# Fitting a minibinder to an AAA family ATPase

An arginine on the target, an AAA family ATPase from an Actinomycetes bacterium, meets the tail of a 68-residue minibinder in two ways: it lies against the binder's side chains and hydrogen-bonds to its backbone. All structures and changes in binding described here are predicted by computer, not measured.

Target sequence: MEESKLQKVYLVSGLPGSGKTHFSRKLAKQLKIEFLDFDDNLNDLISEHKKEFEELGAEEFLAKYSSLRYEELMKRVVEKLKTGVSLIACAPFTSQINDLILWEKLISPLKQFDPNPTLYWVSIPPALRKERLLKRSNIRDSQKLVDIDQYMTQVKQIPPVIDHIVIDGTD

Starting binder: PNKSIEDFGFDDDQREAVERFIELIENGEDVDFDDYTDEELQVIDRWAAANPSYGLYFQLYLYIYLSR

That arginine is target R136. The binder's third helix runs toward it from a hydrophobic patch around target F53, its second helix rests on target I139 and R140, and an acidic loop faces target R25 and N41 to N43. Each variant is made from the best design so far, called the parent.

## The tail and its surroundings

L62->W/L66->D/R68->I underperforms the parent by a wide margin in silico. The tryptophan spreads across target R136, I139 and R140, but aspartate gives up leucine's packing against target R136 and S137. Isoleucine loses the salt bridge to target D39 and backbone hydrogen bonds to target G17 and R136. The losses at the tail plausibly outweigh the added surface.

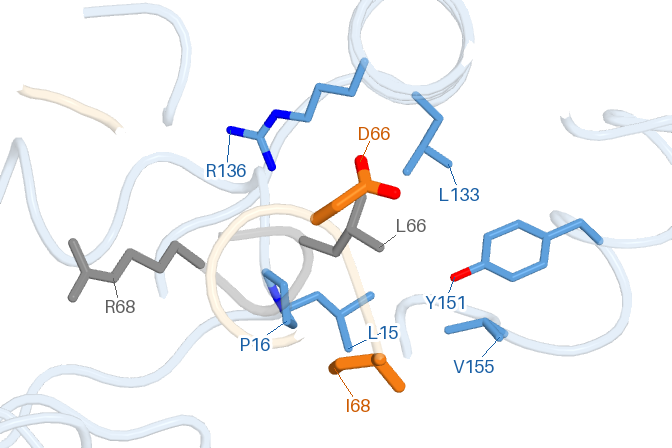
R68->I and L66->D near target L15, P16, L133 and R136, with the old binder laid onto the new pose, old side chains in gray, new ones in orange and target residues in blue. Each close-up shows one of several predicted models, with close polar atoms joined by dashes; the discussion ignores those that don't recur across predictions.

D45->L/S67->N/R68->P also greatly underperforms, and the model cannot place it reliably. In the parent, binder D45 pairs with target R140, the backbone of binder S67 bonds to target K20, and binder R68 pairs with target D39. Removing those charges while proline restricts the backbone may be too much at once.

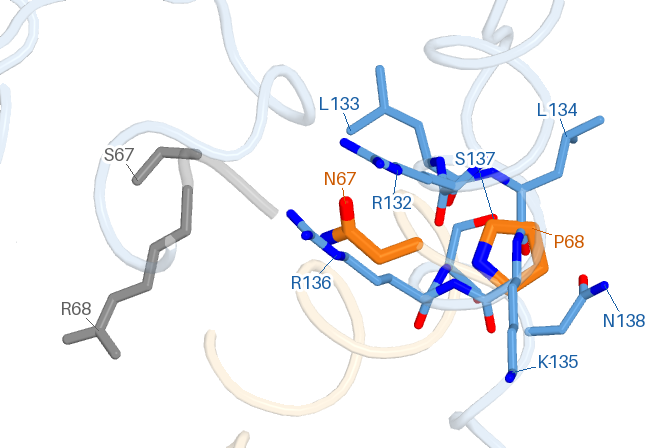
R68->P and S67->N, with the variant laid onto the parent's pose, beside target R132 to N138.

E29->R/F58->M/I64->L performs on a par with the parent, which is retained. The backbone at binder position 29 gains a hydrogen bond to target N43 as binder D30 loses its own. Methionine, like phenylalanine, only grazes target I139. Leucine keeps isoleucine's packing on target D39 and L42, though not target L62, suggesting some latitude in hydrophobic shape.

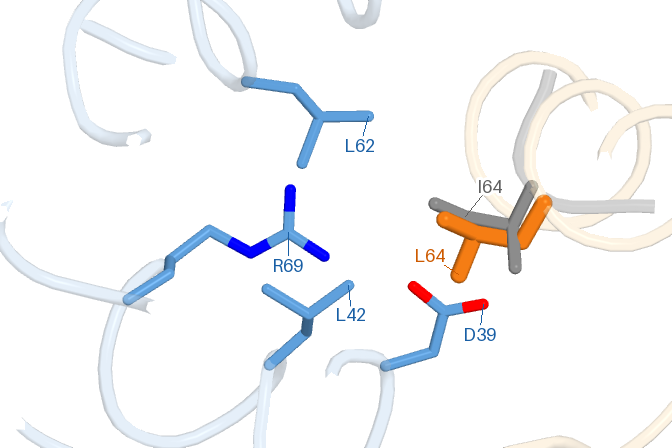
I64->L among target D39, L42, L62 and R69.

With E29->Y/Q42->Y/R68->L, the design underperforms in silico. Position 29 again bonds to target N43 through its backbone, while tyrosine 42 makes less contact with target I139 than glutamine does. Leucine 68 settles against target T21 in place of arginine's polar contacts with target G17, D39 and R136. Either loss could contribute.

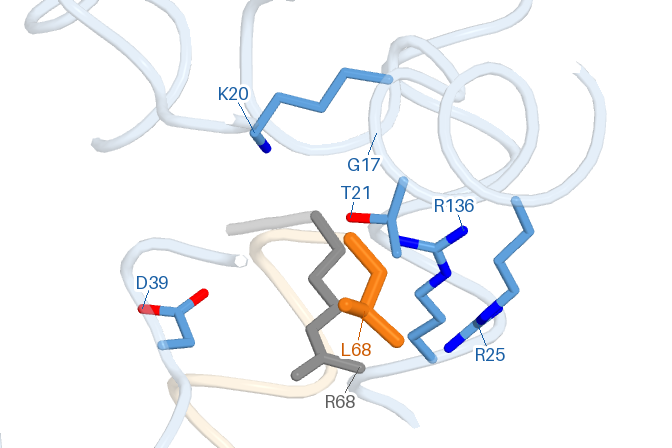
R68->L with target G17, T21, D39 and R136.

S67->D outperforms the parent in silico and is carried forward. The residue keeps its backbone hydrogen bond to target K20 and adds a salt bridge to the same lysine. Next door, binder L66 gains packing on target L133 and a backbone bond to target R136. The likely benefit is a complementary charge that preserves the existing backbone contact.

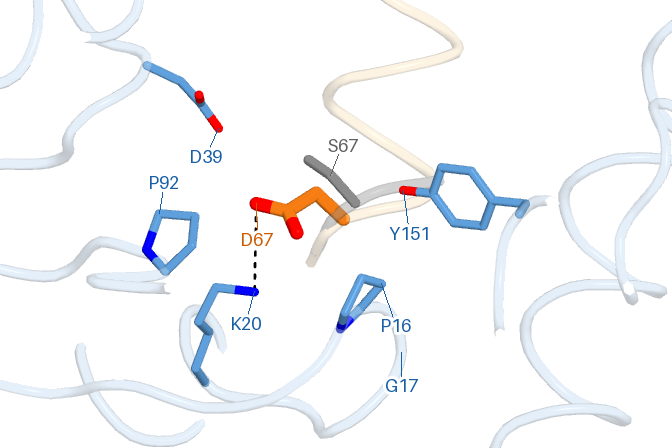
S67->D near target G17, K20 and Y151.

## The helical faces and the terminal residues

L41->G underperforms the new parent severely. The leucine sits on the second helix against target I139, and without it no dependable binding arrangement emerges. Glycine both removes a hydrophobic side chain and tends to loosen helices, so the damage may involve the binder's fold as well as its interface.

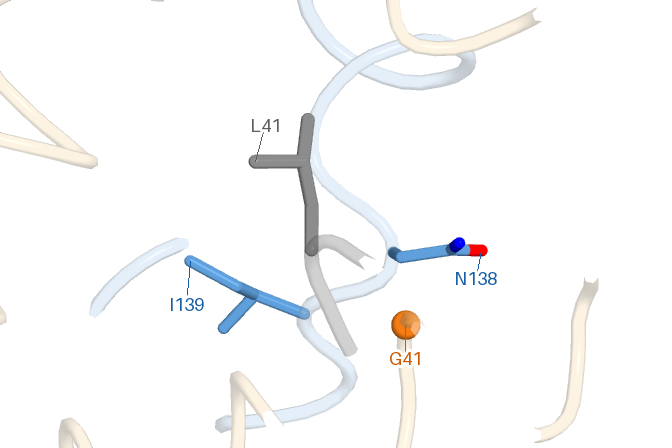
L41->G beside target N138 and I139.

On the third helix, L62->E underperforms in silico. Glutamate still lies against target R140 and even forms a salt bridge with it, but binder F58 loses its packing on target I139, and contacts with target R25 and N43 also slip. An added charge pair is no guarantee of improvement, perhaps because a carboxylate is costly to pull out of water.

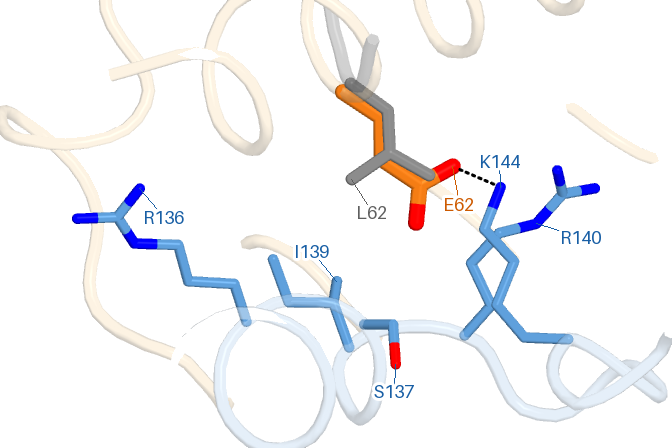
L62->E facing target I139 and R140.

D34->Q/I64->N/Y65->Q underperforms heavily, leaving the binder's placement uncertain. In the parent, binder D34 pairs with target R25, binder I64 fits against target D39 and L42, and binder Y65 covers target R136 and I139. Neutral amides supply neither the charge nor the hydrophobic bulk, though the individual costs cannot be separated.

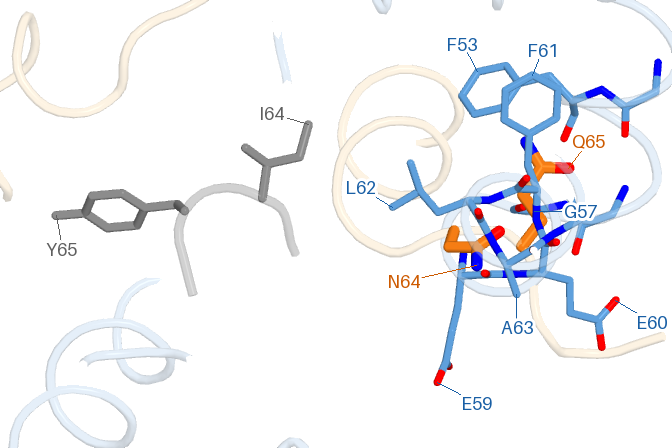
I64->N and Y65->Q, with the variant laid onto the parent's pose, near target F53, E59 and L62.

The pair L66->M/D67->L underperforms the parent. Methionine stays against target R136 and S137 and reaches target L145 and V146, but contacts with target L133 and Y151 disappear, along with this position's backbone hydrogen bonds. Leucine 67 leaves target K20 for target P16 and V146. The new hydrophobic contacts seem a poor exchange for the tail's polar anchoring.

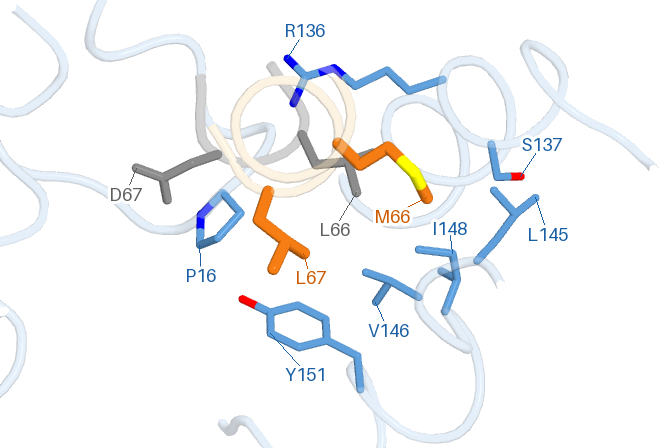
L66->M and D67->L with target P16, R136, S137 and V146.

R68->Y underperforms sharply in silico. With arginine, the binder's last residue rests on target T21 and makes backbone bonds to target G17, S18 and R136, whereas tyrosine merely brushes target L15. This lone substitution shows that the arginine matters in the model despite the like charge of target R25 nearby, probably because its side chain helps position the backbone.

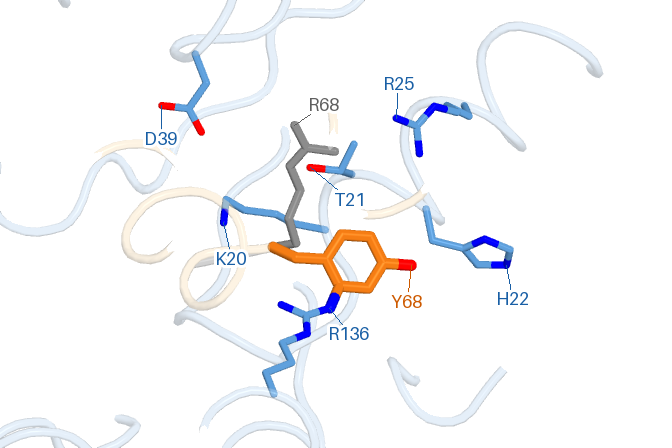
R68->Y near target T21, R25, D39 and R136.

## Along the third helix

E29->K/L62->Y outperforms the parent in silico, and both substitutions are kept. Where leucine contacts target R140, tyrosine spans target S137, I139 and R140. Position 29 loses its backbone bond to target N43, while binder G28 picks one up. The broad, uncharged ring is an appealing explanation, but no variant isolates it.

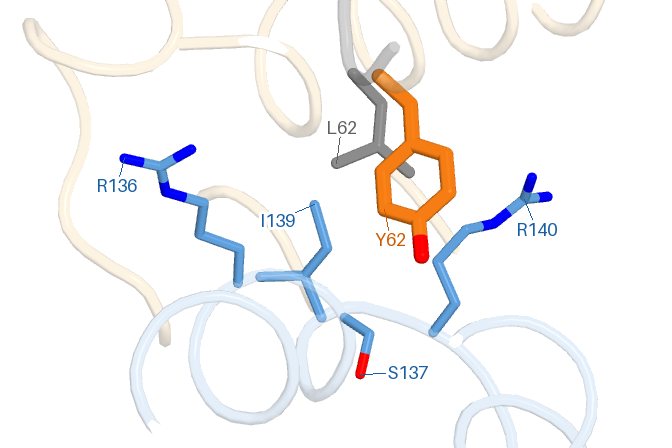
L62->Y against target S137, I139 and R140.

Y61->F/Y65->D/R68->T underperforms by a large margin and yields no trustworthy complex. Binder Y61, which lies on target L42, loses only a hydroxyl. The other changes are more drastic, removing the ring that rests on target R136 and the charge that pairs with target D39, so they are the likelier causes.

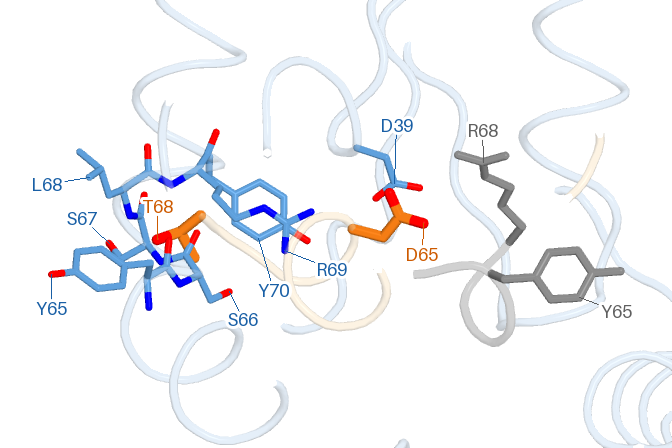
R68->T and Y65->D, with the variant laid onto the parent's pose, near target D39 and R69.

D34->L/L41->K/Y62->R likewise underperforms badly, with no well-defined docking. It deletes a salt bridge to target R25 and puts positive charges where binder L41 and Y62 meet target I139. With target R136 and R140 close by, repulsion may compound the lost packing.

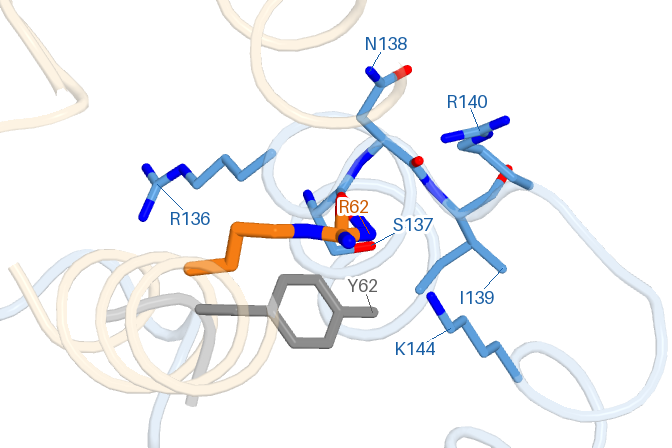
Y62->R beside target R136, I139 and R140.

P1->S/L60->A/L66->M outperforms in silico and becomes the parent. Position 1 has no persistent target contact before or after. Alanine 60 retains target F53 but gives up target I46 and L62. Methionine 66 keeps leucine's contacts and adds packing on target L133 and Y151. Its flexible chain may fit well when binder D67 is present, unlike in the earlier pairing with D67->L, although the gain belongs to the three substitutions together.

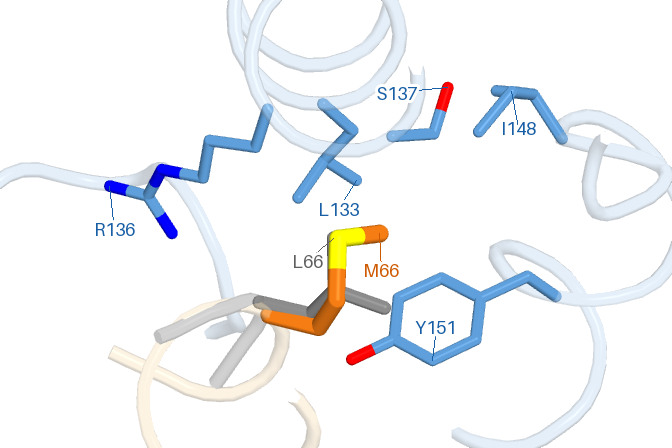
L66->M among target L133, R136, S137 and Y151.

## The second helix and the acidic loop

Q42->F roughly matches the parent and is not adopted. Glutamine touches target I139 and bonds to the backbone of target N138, while phenylalanine leans on target R140 instead. The exchange appears to be about even.

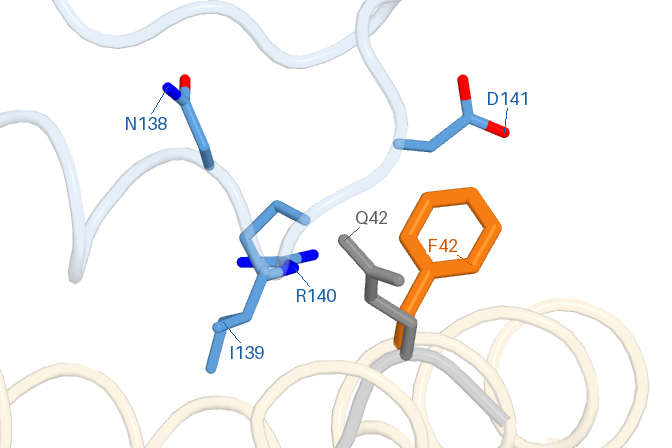
Q42->F near target N138, I139 and R140.

D30->H underperforms the parent in silico. Aspartate hydrogen-bonds to the backbone of target N41, L42 and N43, whereas histidine simply rests against target D39 and D40. A carboxylate suits the exposed amide groups at the start of a helix, and this capping apparently matters more than escaping the like charge of target D40.

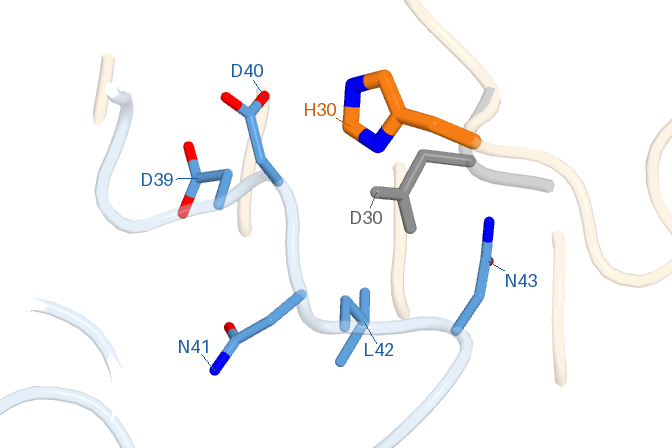
D30->H beside target D39 to N43.

## The whole interface

The best design carries P1->S/E29->K/L60->A/L62->Y/L66->M/S67->D. It far outperforms the starting binder in silico, and its interface is predicted with confidence.

Final binder: SNKSIEDFGFDDDQREAVERFIELIENGKDVDFDDYTDEELQVIDRWAAANPSYGLYFQAYYYIYMDR

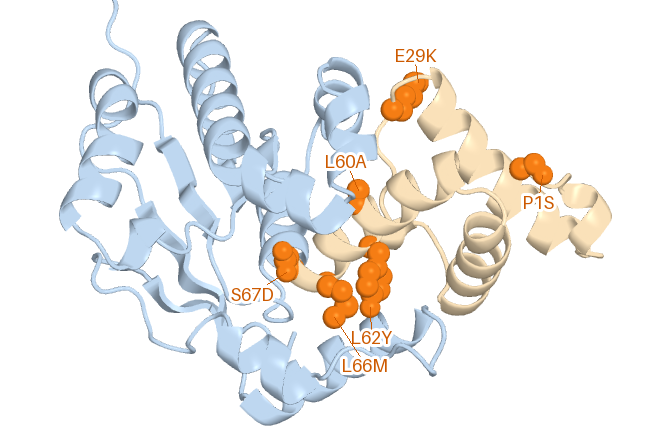
The final complex, with the target in pale blue, the binder in pale orange and side chains that differ from the start as orange spheres.

The predictions favor a tail held by polar contacts: binder R68 reaching target G17, D39 and R136, and an aspartate at 67 beside target K20. In the final model, that aspartate keeps its backbone bond to the lysine and hydrogen-bonds to target Y151 instead of forming the salt bridge. The binder's loop wants D30 against the target backbone, with D32 and D34 pairing with target R25.

Around target R136 to R140, the favored packing comes from sizeable uncharged binder residues: L41, Y62, Y65 and M66. Binder I64 adds a hydrophobic contact with target L42, while positions 29, 42, 58 and 60 appear more forgiving. The predictions argue against replacing binder R68 or D30, putting glycine at 41, or placing a charge at 62, and combinations that put small polar side chains at 64 to 66 also fare poorly.